# Side-chain swaps in a minibinder for a Brevibacillus cupin

The target is a cupin domain protein from Brevibacillus, and the sequence used here may be just one domain of it.

Target sequence: MKRFSFALTYGKNVTHYDSLHLIMSRIGKLPADTYMNCAYLSPQGKIGYHQATLPQLLLVLSGDGWVRTDTSDYVYVQSGDAVYWESGEWHETITESGMVSIILEATDLFRRISMLEYTEEGNSQT

The binder is a helical miniprotein of 93 residues.

Starting design: SRAIRLFRRSPRARRLFSEFYNGHRPFFREAFRNPEMSFKEFFAALLEEGKGSPALEELQALLAREAGPGAFEELFRYFFERFRRNYLEAAAR

Predicted structure:
């Protein structure tokens, strides 16, 4: 499991096309055959413990929660965090206050990510 | 419970919890994966692990002020039971 950031603080101010008050944070360039779904977790909700069938990227859009694998403890995630699981990894997502996320699944997903990677100690590279 | 309702509505409470949790992951991992650990043992160990932690001290003060004197213990009991249950269920597979 790897974690990345697409938070506002890593975004760029964009004025192209007369845009105003716009910050864009680059996430990646996805493969052509990417599955994409929106997950709505209500308070106390979870995405139950299961095995990834494809490389998977979870983008937390709002709220917060915790993620884990078969080999890791629970790691806190919040809006602007992304989580990557390799094919075959067992994983689970839980929330207390609710979470909305986009889930991407594709082969060759990892090398397409452009986000800043967090360290194993939970610190982002800045 | 009042502790959990406060936790759900307070970004500050969640940030303080997260800050402490992320700084002490090996402690929580050991506790949550151990089927023999009681909550009483966990909570005593938590208080030792958290000595001098500004995040934990602030969280305790916030919970006591906003949710009552037992709220700190209530919050950690809830998370001990929930996280440990999930770990034990996963290990059985």

The site lies mostly on the target's strands, which contribute R3, Q44, D64, W66, R68, V75, Y76, Q78, E92 and I94. Its loops add Y49, D73, Y74, S79, E96, S97 and E121.

All structures and binding effects here come from computation, and none has been measured. Each mutant carries one swap in the binder and is compared with the parent sequence, meaning the best design up to that point.

## 1. R25Y

Binder R25, on helix 2, lies against target V75, close to the like charge of target R3. What does R25Y do to the interaction with the target?

It loosens the predicted interaction, so the starting design remains the parent sequence. The mutant cannot be placed reliably on the target, which leaves no contacts to explain the loss. Removing a possible charge repulsion is apparently not enough to make tyrosine suitable here.

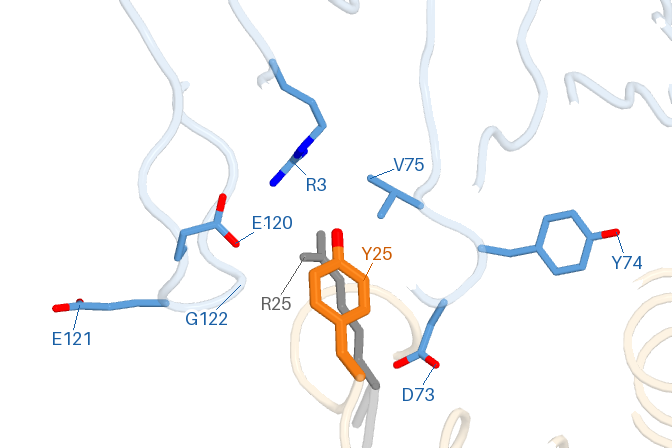
R25Y near target R3, V75 and E121, with the old side chain gray, the new one orange and target residues blue, as in all the close-ups. Only one of the repeated predictions is pictured each time, with dashes for its possible hydrogen bonds; some don't hold up in repeat predictions, and the text doesn't count them.

## 2. R14W

Binder R14, on helix 2, touches target S97 and forms a salt bridge with target D64. Is R14W one to keep or toss, binding-wise?

Toss; predicted binding worsens. No dependable bound arrangement emerges. Tryptophan has no charge to offer D64, and it probably suits this polar edge less well than a flexible arginine.

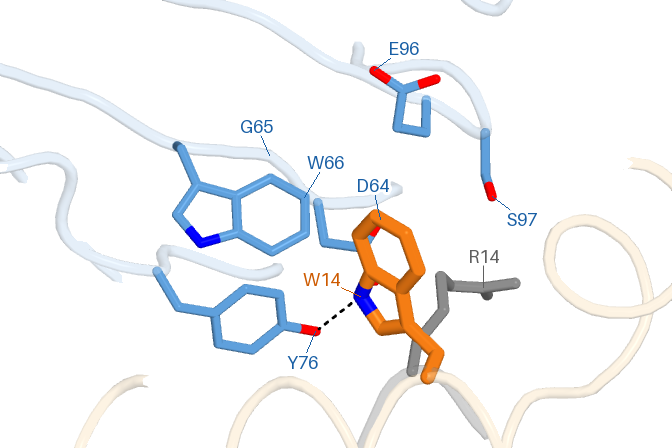
R14W with target D64, W66 and S97.

## 3. Y78Q

Binder Y78, on helix 5, rests against target E96 and hydrogen-bonds to both it and target Q44. What is the effect of Y78Q on binding?

Positive. The predicted gain is large, and this mutant becomes the parent sequence. The glutamine itself makes no lasting contact, but the interface shifts. Binder F17 and Y21 settle against target Y76, and binder R8 hydrogen-bonds to the backbone of target S97. Binder F7 and R8 leave target E96, and R8 also leaves Q44. Despite its hydrogen bonds, the bulky tyrosine may have kept helix 2 from seating well.

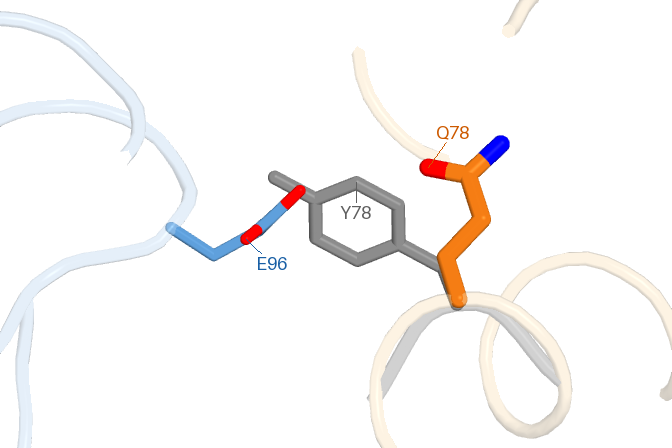
Y78Q beside target E96, with the old binder laid onto the new pose.

## 4. Q78N

The binder's new Q78 has no consistent partner on the target. How does Q78N change the interaction?

It tightens the predicted interaction, and N78 is carried forward. The asparagine only grazes target E96, so direct contacts hardly explain the gain. The trend from tyrosine to glutamine to asparagine suggests that a smaller side chain fits better here.

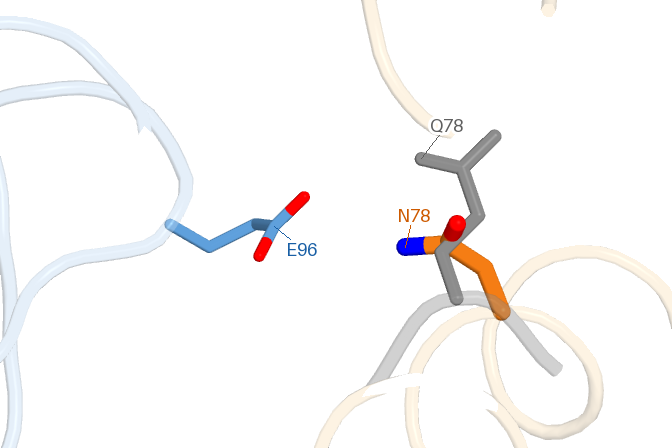
Q78N beside target E96.

## 5. F17I

Binder F17, on helix 2, sits against the rings of target W66 and Y76. Should F17I be kept or tossed?

Toss; predicted binding worsens sharply. The mutant finds no trustworthy position on the target. Isoleucine is hydrophobic too, but its shorter, branched shape probably cannot replace a flat ring on this aromatic surface.

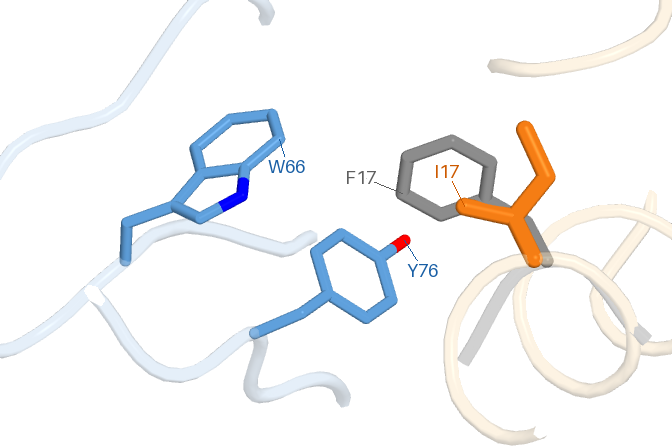
F17I with target W66 and Y76, the mutant laid onto the earlier design's pose.

## 6. R29W

Binder R29, on helix 2, lies against target D73 and forms a salt bridge with it. What verdict describes the effect of R29W?

Negative, and the predicted loss is large, so R29 stays. How this mutant would dock is uncertain. The likely cost is trading a charge pair for a bulky, neutral ring beside an acidic loop residue.

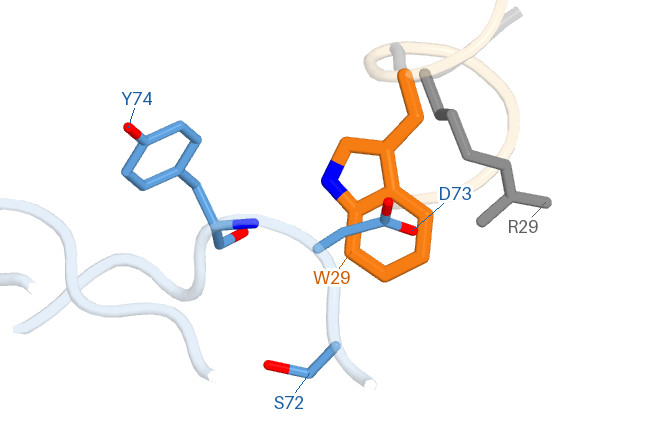
R29W with target S72, D73 and Y74, the mutant laid onto the earlier design's pose.

## 7. N86Y

In the parent sequence, binder N86 on helix 5 touches target Y74 and I94. What does N86Y do to the interaction?

The modelled interaction tightens, and Y86 joins N78 in the parent sequence. The tyrosine keeps both contacts and adds a hydrogen bond to target E96. Binder R85 gains a salt bridge with E96, while binder R82 stops pressing against that residue but stays paired with its charge. A ring plausibly covers Y74 and I94 better while carrying a hydrogen-bond donor out to the acid.

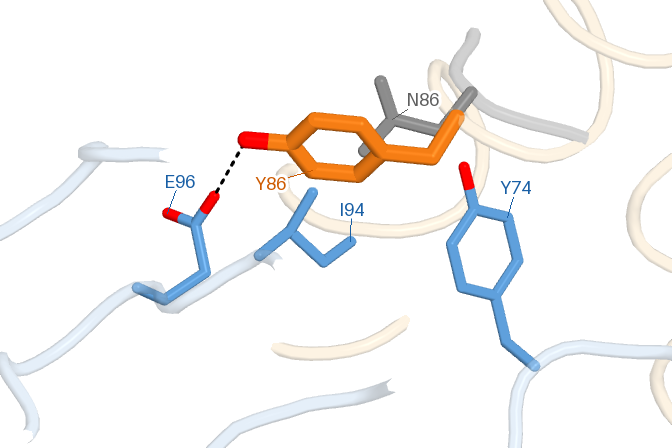
N86Y with target Y74, I94 and E96.

## 8. Y86W

Binder Y86 now covers target Y74 and I94 and hydrogen-bonds to target E96. For binding, is Y86W a keep or a toss?

Either. Predicted binding is about the same, and the parent sequence retains Y86. Tryptophan preserves those interactions and also reaches target K46, to no clear benefit. Both residues combine an aromatic surface with a donor, which may be why they are interchangeable.

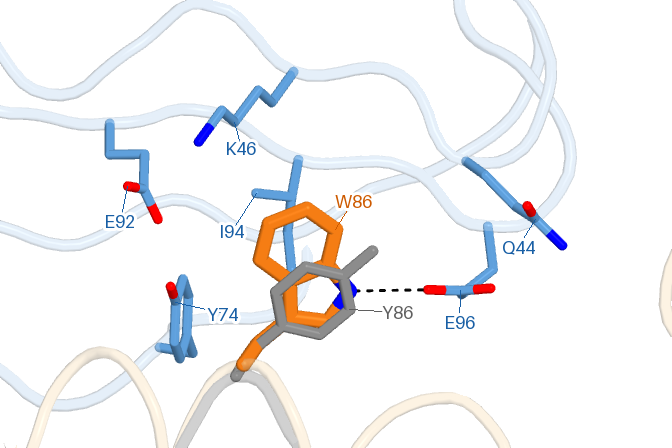
Y86W with target K46, Y74, I94 and E96.

## 9. R84Q

Binder R84, on helix 5, makes no regular contact with the target. How does R84Q affect binding?

Negatively, according to the prediction, so R84 stays. The glutamine makes no regular contact either. Binder R85 loses its salt bridge with target E96, and binder R82 moves against E96. The effect seems indirect, perhaps acting through overall charge or helix position, and the contacts do not settle the cause.

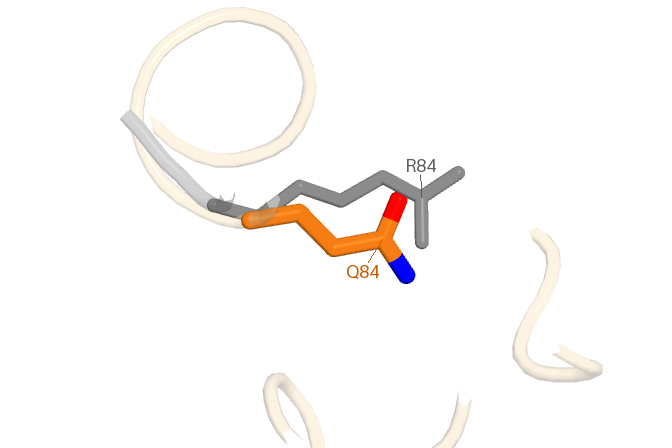
R84Q, with no target residue close enough to be drawn.

## 10. F17I

With Y86 in the parent sequence, binder F17 rests on target Y76 alone. What does F17I do to the interaction in this background?

It greatly loosens the predicted interaction, and F17 is retained. This time the contacts can be read: isoleucine still touches Y76, but binder F79 loses target W66. Binder F7 moves onto target D64 and Y76, and binder R82 onto target E96. The rearrangement suggests that the phenylalanine ring helps set how the surrounding side chains meet the target.

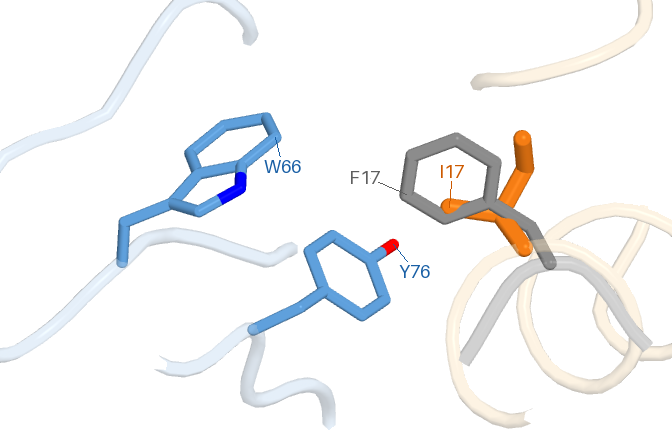
F17I with target W66 and Y76.

## 11. R82T

Binder R82, on helix 5, forms a salt bridge with target E96. Keep or toss R82T?

Toss; binding is expected to worsen. Threonine only brushes E96. Being short and neutral, it cannot replace the charge pair, which probably matters even with binder R85 nearby.

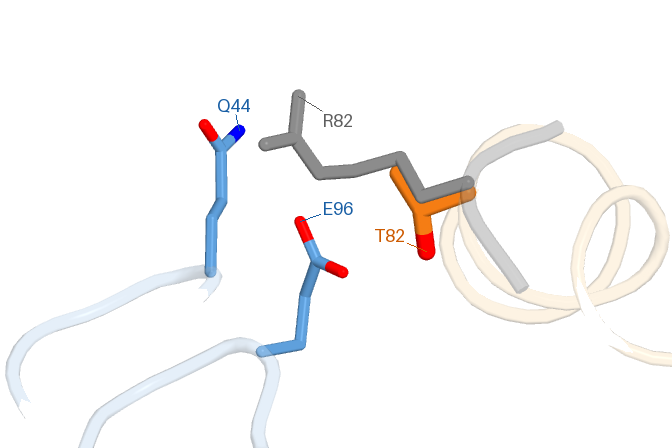
R82T with target Q44 and E96.

## 12. Y21V

Binder Y21, on helix 2, spans target W66, V75 and Y76 and hydrogen-bonds to the backbone of target Y74. What is the effect of Y21V?

Negative, in the model, so Y21 stays. Valine reaches only Y76, while binder R82 gains contact with target E96. The broad ring and the backbone hydrogen bond disappear together, so either or both could account for the loss.

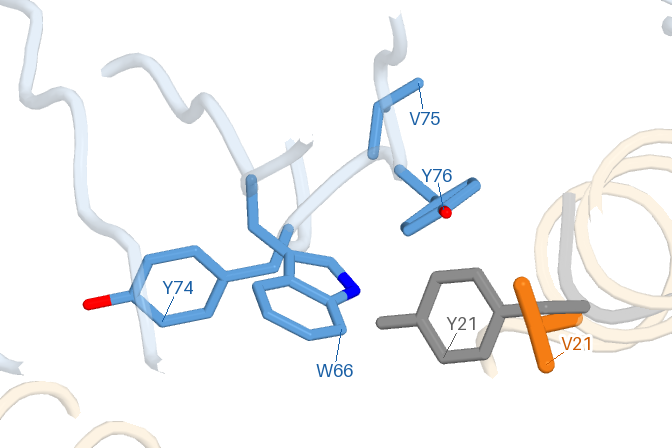
Y21V with target W66, Y74, V75 and Y76.

## 13. Y86D

Binder Y86 lies over target Y74 and I94, with a hydrogen bond to target E96. How does Y86D alter the interaction?

The predicted interaction becomes much looser, and the parent sequence stands. Aspartate still touches Y74 and I94 but makes no hydrogen bond to E96. Binder F83 loses Y74, and binder R85 loses its salt bridge with E96. A small acid probably covers the hydrophobic patch poorly and repels the glutamate to which tyrosine and tryptophan both bond.

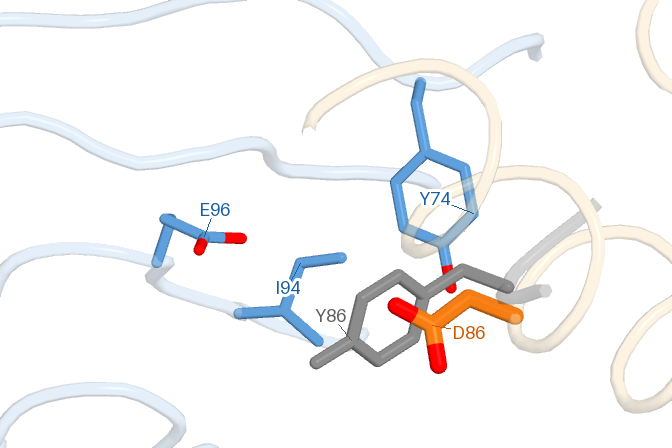
Y86D with target Y74, I94 and E96.

## 14. R8Y

Binder R8, on helix 1, touches target S97 and hydrogen-bonds to it. Is R8Y a swap to keep or to toss?

Toss; computed binding worsens. Tyrosine touches target D64 and S97 without forming the hydrogen bond. Farther away, binder F83 loses target Y74, and binder R85 no longer pairs with target E96. A flexible, positive donor seems better suited to this polar, acidic rim than a stiff ring.

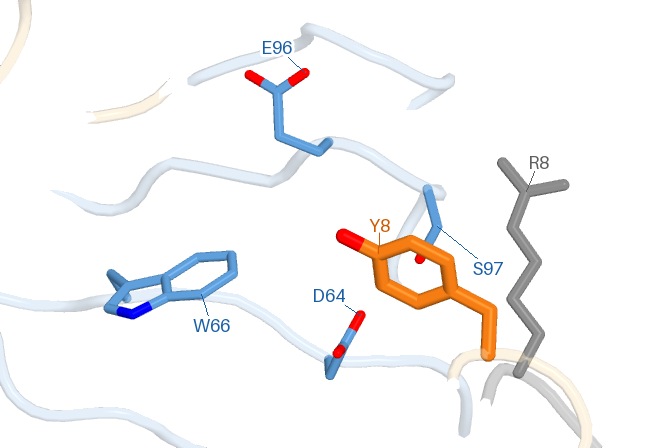
R8Y with target D64, E96 and S97.

## 15. R14I

Binder R14 now lies against target D64 and hydrogen-bonds to target Q78 through both its side chain and its backbone. What does R14I do for binding?

Harm, by prediction, so R14 remains. Isoleucine touches target Y76 and Q78, but the D64 contact and the hydrogen bonds are gone. As with tryptophan, hydrophobic surface seems a poor substitute for arginine's polar interactions.

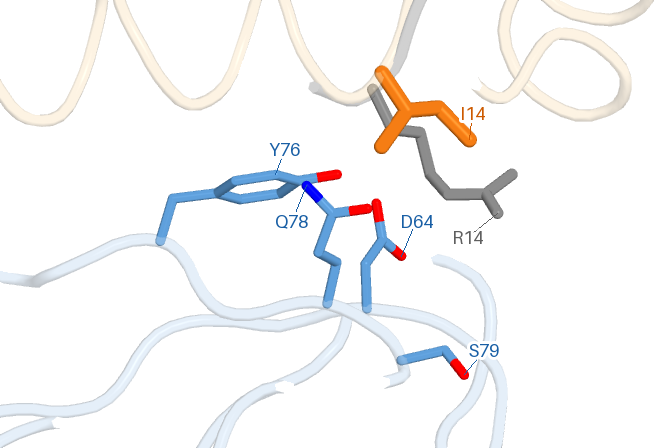
R14I with target D64, Y76 and Q78.

## 16. F17L

Binder F17 sits against the ring of target Y76. What does F17L do to the interaction?

It loosens the modelled interaction severely, and F17 stays. Leucine still touches Y76, binder R25 gains a salt bridge with target E120, and binder R82 gains contact with target E96. These contacts do not explain so large a drop. Since leucine and isoleucine both fare badly, the size and flat shape of phenylalanine probably matter more than hydrophobicity alone.

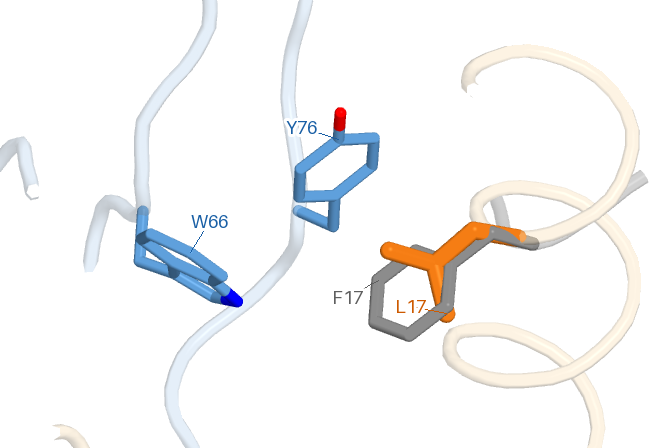
F17L with target W66 and Y76.

## 17. F83L

Binder F83, on helix 5, contacts target W66, Y74 and I94. Binding-wise, is F83L a keep or a toss?

Either. Predicted binding is essentially unaffected, and the parent sequence keeps F83. Leucine retains only W66, and target E96 loses its salt bridge with binder R85 and its hydrogen bond with binder Y86. Meanwhile, binder F17 picks up W66 and binder R82 moves against E96. The neighbors may be compensating, a sign that lost contacts need not mean weaker predicted binding.

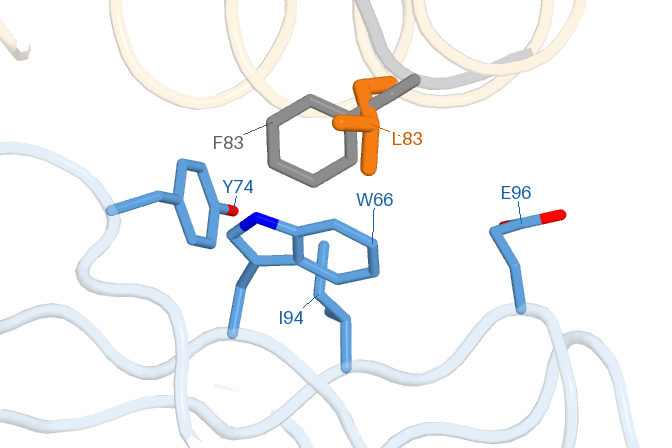
F83L with target W66, Y74, I94 and E96.

## 18. N22D

Binder N22, on helix 2, rests on target Y76 and hydrogen-bonds to its backbone. What is the effect of N22D?

Negative, by a large predicted margin, so N22 is kept. Aspartate only skims target R3 and Y76, and binder R14 loses its hydrogen bonds to target Q78. Binder R8 shifts its bond to the backbone of target S97, while binder F17 and F79 gain target W66 and E96, respectively. Aspartate is about the same size as asparagine but is charged and lacks the amide donor, so the likely trigger is losing the bond to the Y76 backbone.

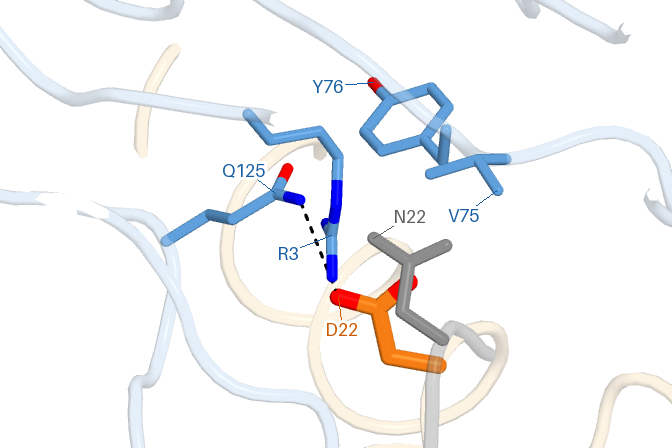
N22D with target R3, V75 and Y76.

## 19. R14V

Binder R14 touches target D64 and is hydrogen-bonded to target Q78. How does R14V change the interaction?

It loosens the predicted interaction, leaving the parent sequence unchanged. Valine touches target Y76 and Q78 without hydrogen-bonding. Binder R8 gains a bond to the backbone of target S97, and binder R82 gains contact with target E96. With large, medium and small hydrophobic replacements all faring worse, arginine's reach and polar tip are the probable advantage.

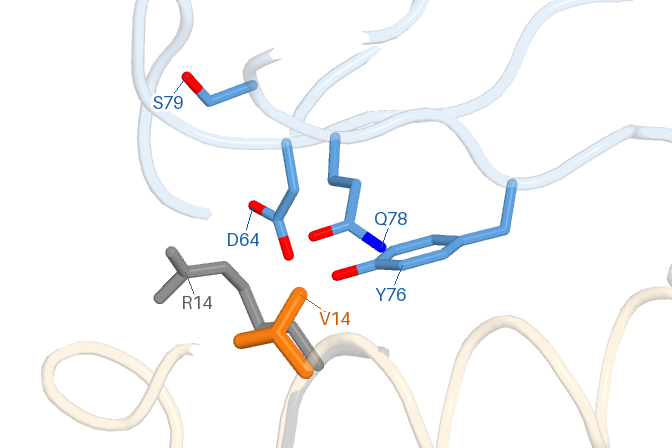
R14V with target D64, Y76 and Q78.

## The overall best design

The best design is the mutant from step 7, which differs from the start by Y78N (reached through Y78Q) and N86Y. It is predicted to bind far better than the starting design, and its interface is modelled with confidence.

Final sequence: SRAIRLFRRSPRARRLFSEFYNGHRPFFREAFRNPEMSFKEFFAALLEEGKGSPALEELQALLAREAGPGAFEELFRNFFERFRRYYLEAAAR

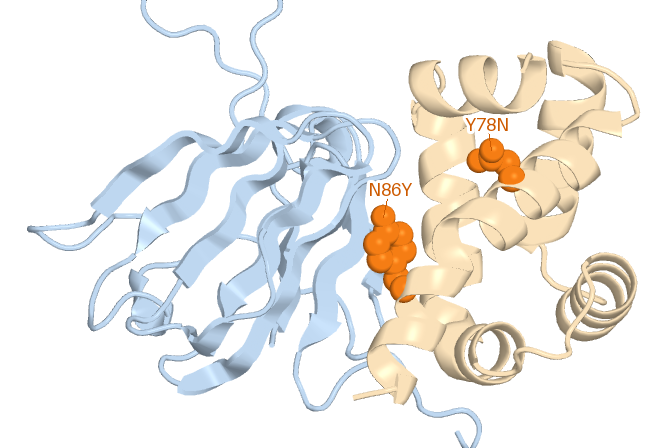
The final complex, with the target pale blue, the binder pale orange and the side chains that differ from the start as orange spheres.

## What this target wants from a binder

The predictions favor aromatic side chains over the patch formed by target W66, Y74, V75, Y76 and I94. On the binder, that means phenylalanine at 17, tyrosine at 21, and tyrosine or tryptophan at 86, where a donor can also reach target E96. Position 83 is more forgiving and accepts leucine. Binder F79 and Y87 also line this patch, though neither is varied.

Around the patch, the predictions favor polar partners: binder R8 for target S97, R14 for target D64 and Q78, R29 for target D73, and R82 for target E96. Binder N22 supplies a neutral amide for the backbone of target Y76. Arginine is also preferred to the one alternative tried at each of binder positions 25 and 84, for less clear reasons. At binder position 78, a small asparagine does best while making almost no contact.

The changes to avoid, by these predictions, are aliphatic replacements at binder positions 17 and 21, aspartate at 22 or 86, hydrophobic or short neutral substitutes for the rim arginines, and a bulky tyrosine at 78.